# Reading a minibinder's interface with Paenibacillus hemoglobin

Our starting design is a 91-residue minibinder that lays its second helix across the strands of its target, hemoglobin from Paenibacillus, while its own strands and loops meet the surrounding target loops. All structures and binding effects here are computed predictions, not laboratory measurements.

Target sequence: MANQAKDSIPVLIYRYQGPKRNIGFTLSPFLIEDDQQDISLQEMLFIYNEDFDYIRPLLDKHFPLTNPYTMETMNGLDPCWDNPIGKEIWVAVLEELDQQQVEDPELAVFCQQFKTWISTHVQNADGIEVTGNL

Starting design: GEYPVEIKTEPIIQLENGELKPKYKISVVDEDGNLLSALIVDPEDFNIGYNIMKEAAEELKKDISLDNIVRQQKEILKKFKEAIAIKKALQ

Modelled complex:
Amino acid sequence: MANQAKDSIPVLIYRYQGPKRNIGFTLSPFLIEDDQQDISLQEMLFIYNEDFDYIRPLLDKHFPLTNPYTMETMNGLDPCWDNPIGKEIWVAVLEELDQQQVEDPELAVFCQQFKTWISTHVQNADGIEVTGNL
Amino acid sequence: GEYPVEIKTEPIIQLENGELKPKYKISVVDEDGNLLSALIVDPEDFNIGYNIMKEAAEELKKDISLDNIVRQQKEILKKFKEAIAIKKALQ
């Protein structure tokens, strides 16, 4: 079956209404033993910085973390670097998303779409890498 | 044609392992001032970082779509990590 779509990064939006070219975070699955693999843009997720602020607290509470590639301490999410975050952390984030009481229907959809994306892509990965371009 | 982009360099202070460290942020911006790519480097790595960002700016001039912004940021980080690893191996 031929893939009709060009390799384009999916974008998840809640409130962002700025220019299409702007700062944000790219999420991509990783495997520690295959760190040179080309991941297609379709297997990634882009979230503009303004909208990522609704997710960031769920990640921030887990820092400091150990970088699985370098064994160095990651003291926080670096908005201008690669941040490989292990599967166990994402499982905790998914549980926290399940427990949230979200009154804003648009935020609820955003969080559910984020949760679905993470669940799908972490399943066969060692984790999800968060790369900032701030 | 090509899109106008600009490389900007900014001294910054970054918290690293409990200490405030001077760094340089090297950015590629579009004509409206929107950030397209960035790299933060230690001062001793400035020339390596700047040359990598210069190459990225040439690619971004050709295509400033979000897709290429993402590709170039990942390429920047890959190249920088490789260059730093080589530098350390030679010291």

Along that binder helix, Leu66 and Val70 rest against target Ile9 and Phe46, Lys74 reaches target Glu129, and Leu77, Phe80 and Lys81 gather around target Trp81. Each round makes its swaps in the working design, the best one so far.

## Round 1: Gln73Ser and Lys74Asp

Q: On the binder helix, Gln73 touches target Asn133, while Lys74 hydrogen-bonds to target Ser28 and Thr131, touches Met44 and pairs with Glu129. True or false: with Gln73Ser and Lys74Asp, predicted binding falls below the working design's.

A: True, by a wide margin. No reliable bound arrangement emerges. An aspartate would plausibly repel target Glu129, though we cannot separate the two swaps.

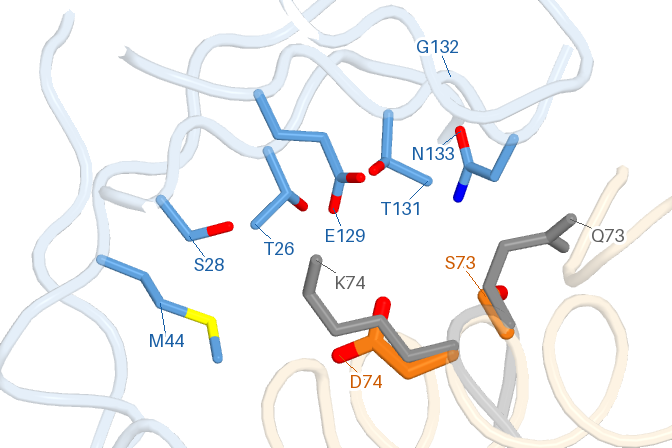
Gln73Ser and Lys74Asp are overlaid on the earlier pose near target Ser28, Glu129 and Asn133, with old side chains gray, new ones orange and target residues blue. Each close-up shows one of several predicted models, with close polar atoms joined by dashes; only those that persist from model to model count as bonds in the text.

## Round 2: Phe80Tyr

Q: Farther along the binder helix, Phe80 leans against target Trp81. Is binding gained or reduced with Phe80Tyr?

A: Greatly reduced, the prediction says. Tyrosine still meets Trp81, but binder Asp30, Leu36 and Ile64 lose target Arg21, while binder Leu66 and Ile69 pick up target Asn22. Accommodating the hydroxyl may shift the interface, although the local contact does not explain the loss.

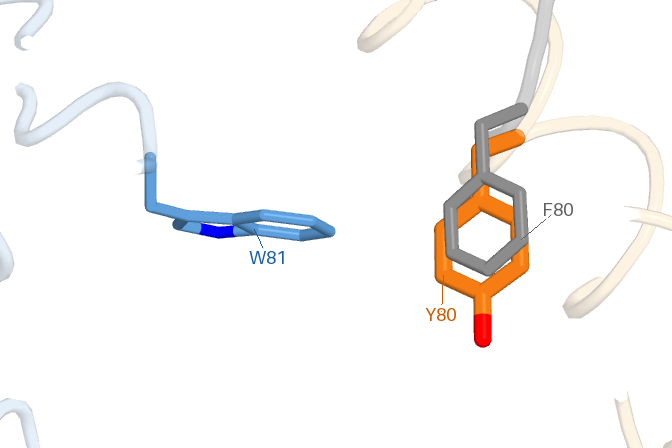
Phe80Tyr is shown beside target Trp81.

## Round 3: Gln14Leu and Lys74Glu

Q: Gln14, on the binder's first strand, has no lasting target contact; binder Lys74 engages target Ser28, Met44, Glu129 and Thr131. Which binds more strongly, the working design or Gln14Leu with Lys74Glu?

A: The working design is predicted to be far stronger, and the variant cannot be placed with confidence. Both acidic replacements of Lys74 fit a need for positive charge near target Glu129, though neither is tested alone.

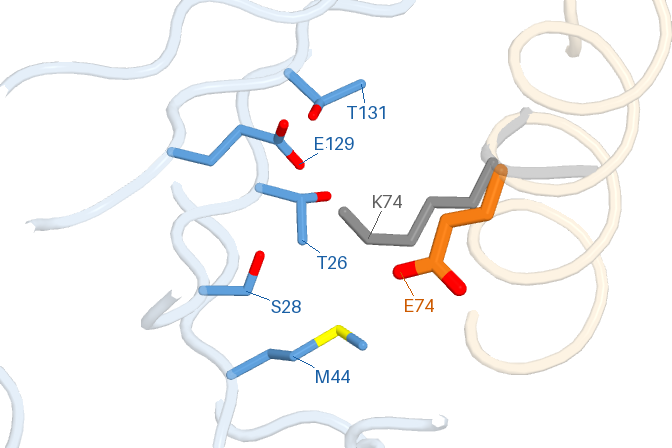
Lys74Glu is overlaid on the earlier pose near target Ser28, Glu129 and Thr131.

## Round 4: Arg71His

Q: Arg71, on the binder helix, lies against target Leu41. How does Arg71His alter recognition of the target?

A: Predicted recognition worsens sharply, leaving no dependable pose. Histidine is shorter and mostly neutral, so it may lack the reach or charge this position needs.

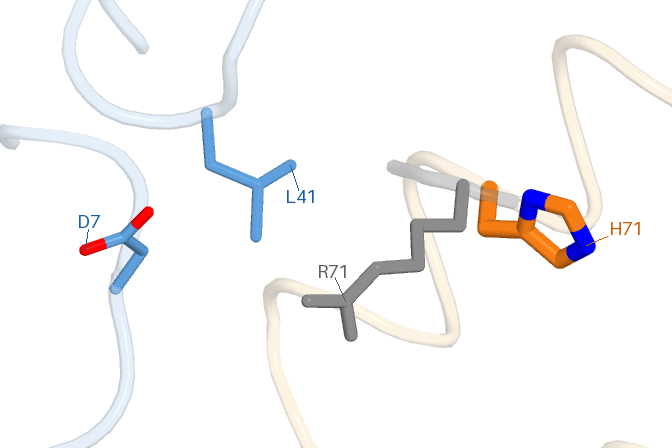
Arg71His is shown with target Asp7 and Leu41.

## Round 5: Gln73Thr

Q: Return to binder Gln73, resting against target Asn133. True or false: with Gln73Thr, the binder no longer holds the target as well.

A: True, it is predicted to bind less well. Threonine only grazes target Thr131 and Asn133. Elsewhere, contacts form with target Asn22 and Asn133, but others with Arg21 and Ile23 disappear. A short, beta-branched residue probably reaches too little and suits the helix less.

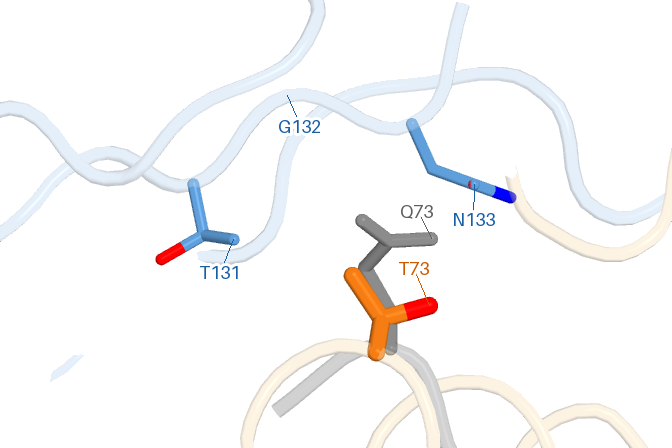
Gln73Thr is shown with target Thr131, Gly132 and Asn133.

## Round 6: Asn34Tyr and Leu66Trp

Q: Binder loop residue Asn34 brushes target Pro19 and Arg21, and binder Leu66 nestles against target Ile9 and Phe46. Do Asn34Tyr and Leu66Trp raise or reduce binding?

A: They greatly reduce predicted binding, and no trustworthy placement is found. Tryptophan may overcrowd leucine's site, but the tyrosine could also contribute.

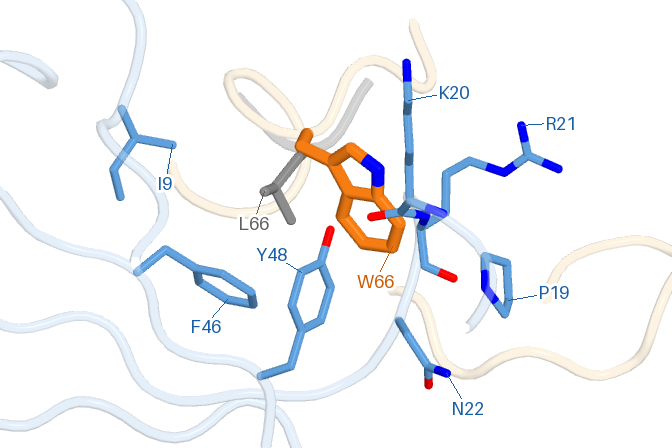
Leu66Trp is overlaid on the earlier pose among target Ile9, Arg21 and Phe46.

## Round 7: Asp30Glu

Q: Asp30, in a binder loop, forms a salt bridge with target Arg21. Rank Asp30Glu against the working design: which binds more strongly?

A: The variant is predicted to be stronger and becomes the working design. Glutamate keeps the salt bridge and also lies against Arg21, although binder Leu36 loses touch with that arginine. The extra methylene probably lets the same charge reach its partner more comfortably.

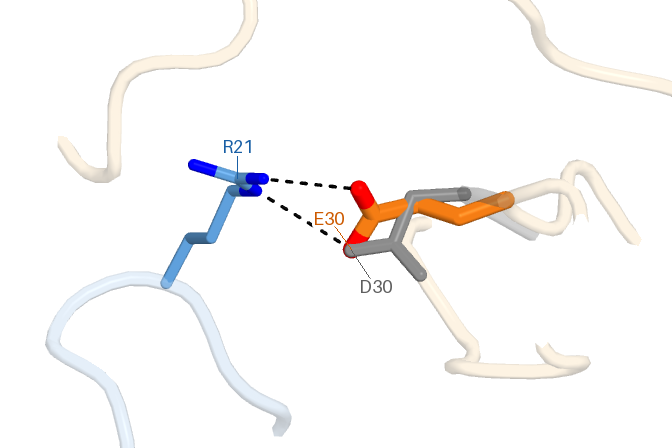
Asp30Glu is shown beside target Arg21.

## Round 8: Arg71Lys and Leu77Lys

Q: Binder Arg71 touches target Leu41 and now hydrogen-bonds to the target backbone at Asp7; binder Leu77 meets target Trp81 and Asp82. How do Arg71Lys and Leu77Lys alter recognition?

A: Modelled recognition becomes much worse. Lys77 forms salt bridges with target Asp82 and Glu129 but leaves Trp81, and Lys71 has no steady partner. Hydrogen bonds to target Asn75 and Leu134 also vanish. New charge pairs apparently cannot repay these losses, though neither swap can be blamed alone.

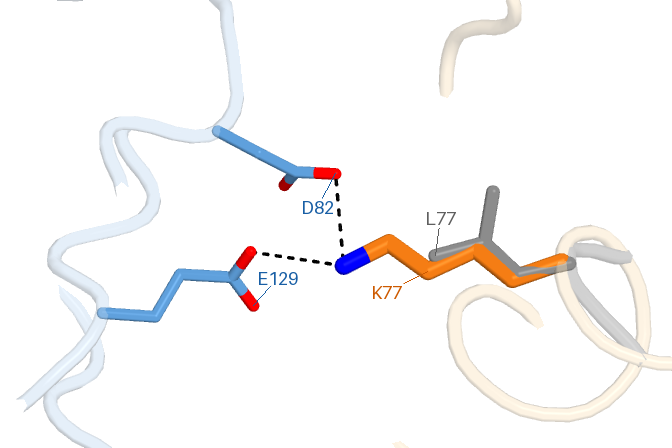
Leu77Lys is shown near target Asp82 and Glu129, with the old binder overlaid on the new pose.

## Round 9: Leu66Phe

Q: Binder Leu66 sits against target Ile9 and Phe46. True or false: Leu66Phe binds less well than the working design.

A: True, and the predicted drop is large. The ring keeps both partners and adds target Val11, Lys20, Arg21 and Asn22, yet binder Glu30 and Ile64 lose Arg21. The bulkier residue seems to disturb that target loop, so touching more need not mean fitting better.

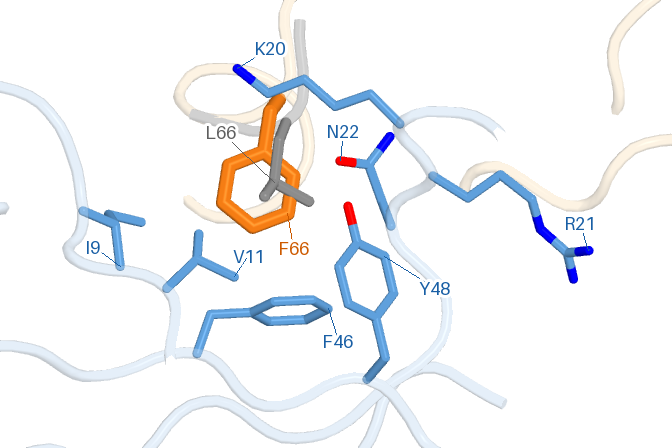
Leu66Phe is shown among target Ile9, Val11, Arg21, Asn22 and Phe46.

## Round 10: Gln73Lys and Glu75Ala

Q: On the binder helix, Gln73 touches target Asn133, while Glu75 has no regular target partner. Is binding gained or reduced with Gln73Lys and Glu75Ala?

A: Gained, in the prediction, and both swaps join the working design. Lys73 keeps target Asn133, adds Thr131 and hydrogen-bonds to the backbone of Cys80. A long side chain with a donor at its tip seems suitable, consistent with the poorer serine and threonine variants. Ala75 still makes no steady contact but may help through helix stability or overall charge, so the credit stays with the pair.

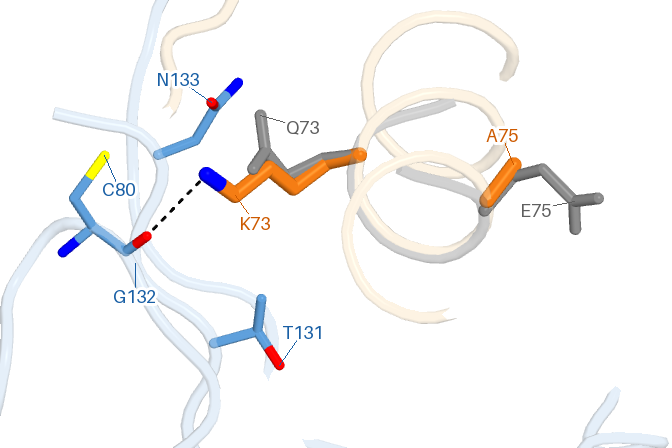
Gln73Lys and Glu75Ala are shown with target Cys80, Thr131 and Asn133.

## Round 11: Leu39Asn and Leu77Met

Q: Leu39, on the binder's third strand, touches target Trp81, and binder Leu77 touches target Trp81 and Asp82. Which binds more strongly, Leu39Asn with Leu77Met or the working design?

A: The working design is expected to bind more strongly. Both new residues keep those partners, and Met77 adds target Thr131, but binder Lys74 loses its hydrogen bond to Thr131 and binder Arg71 its bond to target Asp7. Methionine may crowd Lys74, or polar asparagine may suit the tryptophan less.

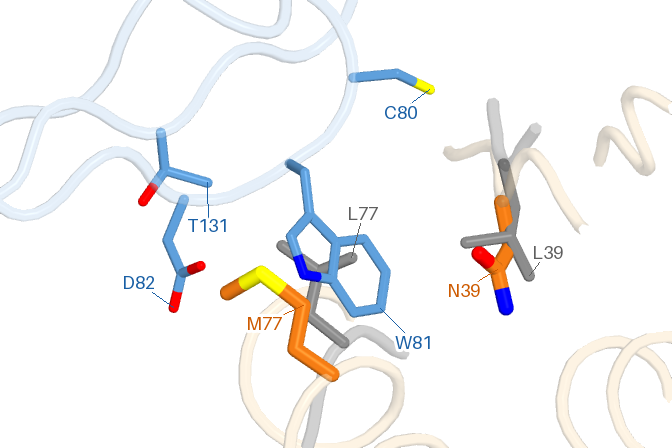
Leu39Asn and Leu77Met are shown with target Trp81, Asp82 and Thr131.

## Round 12: Leu66Met and Asp67Gly

Q: Binder Leu66 meets target Ile9 and Phe46; its neighbor Asp67 hydrogen-bonds to target Ser8 and the Ile9 backbone and touches Leu41. How do Leu66Met and Asp67Gly alter recognition?

A: Computed recognition worsens greatly. Methionine retains only Phe46, glycine loses the hydrogen bonds, and binder Glu30 and Ile64 let go of target Arg21. Glycine may also loosen the helix, but the two effects cannot be disentangled.

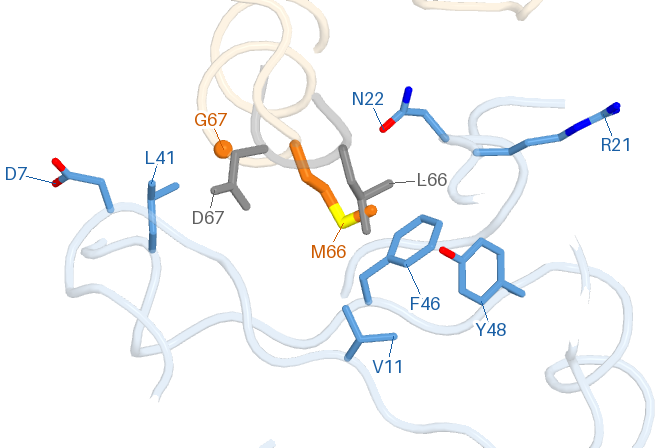
Leu66Met and Asp67Gly are shown with target Asp7, Arg21, Leu41 and Phe46.

## Round 13: Lys25Arg

Q: Lys25, on the binder's second strand, hydrogen-bonds to the backbone of target Leu134. True or false: Lys25Arg weakens binding.

A: False; predicted binding is about the same. Arginine makes the same bond, suggesting that either long, positive donor serves. The working design keeps lysine.

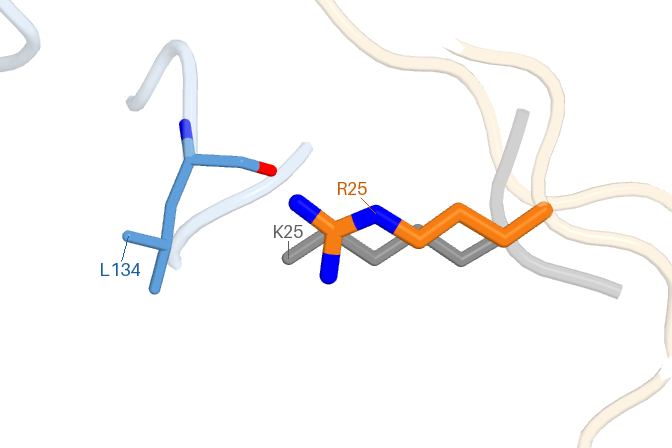
Lys25Arg is shown beside target Leu134.

## Round 14: Ile40Leu

Q: Ile40, on the binder's third strand, rests against target Cys80. Is binding gained or reduced with Ile40Leu?

A: Neither; it is essentially unchanged in the prediction. Leucine makes no persistent target contact, so this touch on Cys80 probably contributes little. Ile40 stays.

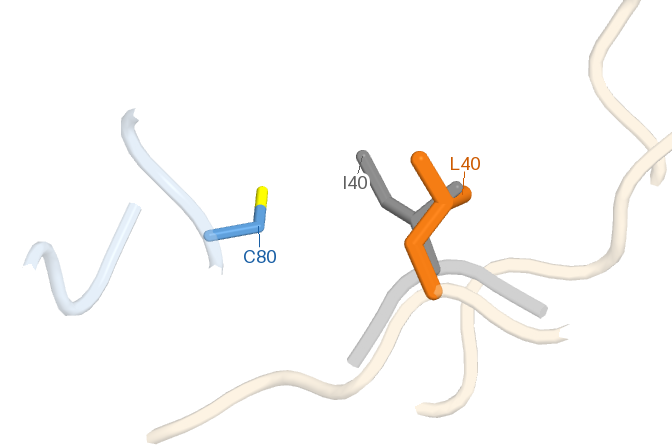
Ile40Leu is shown beside target Cys80.

## Round 15: Ile69Trp

Q: Ile69, on the binder helix, lies against target Arg21. Rank Ile69Trp against the working design: which binds more strongly?

A: The working design does, by prediction. Tryptophan reaches target Asn22, Thr26, Phe46 and Gly132 and hydrogen-bonds to Asn133, but abandons Arg21. Binder Glu30 also fits less closely against Arg21, and binder Arg71 loses its bond to target Asp7. The large ring probably disrupts more than it adds.

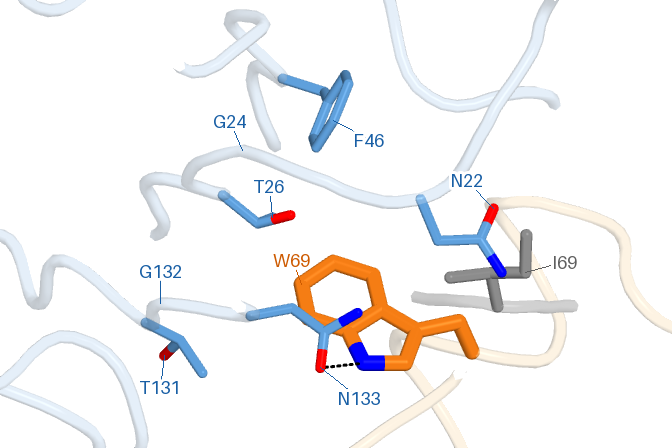
Ile69Trp is shown among target Asn22, Thr26, Phe46 and Asn133.

## Round 16: Ser37Leu

Q: Ser37, on the binder's third strand, hydrogen-bonds to target Asn133. How does Ser37Leu alter recognition?

A: Predicted recognition improves, and the swap is kept. Leucine gives up that bond and only skims Asn133, while binder Lys73 gains a hydrogen bond to the backbone of target Gly132. Leucine's own contacts do not explain the gain; it may settle the strand or help position Lys73.

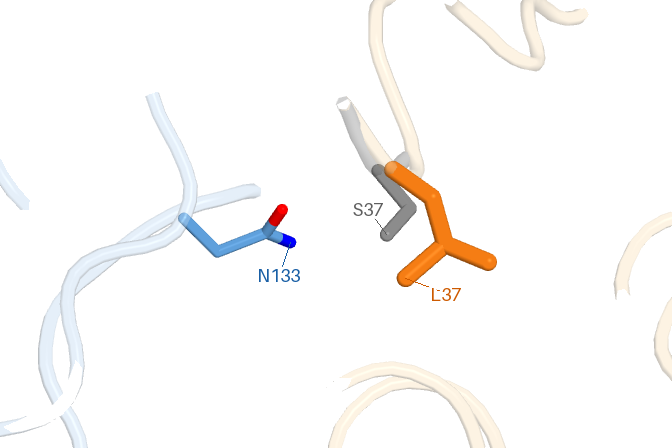
Ser37Leu is shown beside target Asn133.

## What this target wants

The best design overall carries Asp30Glu, Ser37Leu, Gln73Lys and Glu75Ala. It is predicted to bind far better than the start, with a confidently modelled interface.

Final design: GEYPVEIKTEPIIQLENGELKPKYKISVVEEDGNLLLALIVDPEDFNIGYNIMKEAAEELKKDISLDNIVRQKKAILKKFKEAIAIKKALQ

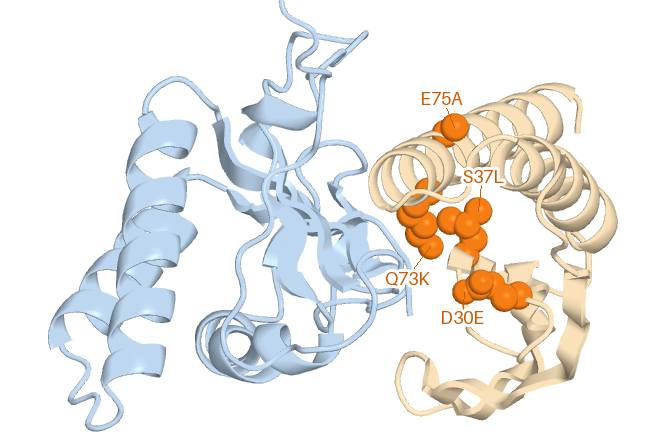
The final complex shows the target in pale blue and the binder in pale orange, with side chains that differ from the start as orange spheres.

The predictions favor a binder helix with moderately sized hydrophobic residues, Leu66 and Val70, against target Ile9 and Phe46, and with nonpolar Leu77 and Phe80 against target Trp81. Its polar residues need suitable reach and charge: Asp67 for target Ser8 and Ile9, Arg71 for target Asp7, Lys73 for the target backbone at Cys80 and Gly132, and Lys74 for target Glu129.

Beside the helix, they favor keeping target Arg21 enclosed by binder Glu30, Ile64 and Ile69. On the binder strand whose backbone bonds to target Asn133, leucine is preferred to serine at position 37. Binder position 25 accepts lysine or arginine, and position 40 isoleucine or leucine.

In the binder, the predictions argue against aromatic bulk at 66 or 69, histidine at 71, threonine at 73 and tyrosine at 80. Paired swaps also cast doubt on acids at 74, glycine at 67 and lysine at 71 or 77. Above all, they disfavor new contacts that come at the cost of the salt bridge to target Arg21 or the hydrogen bond to target Asp7.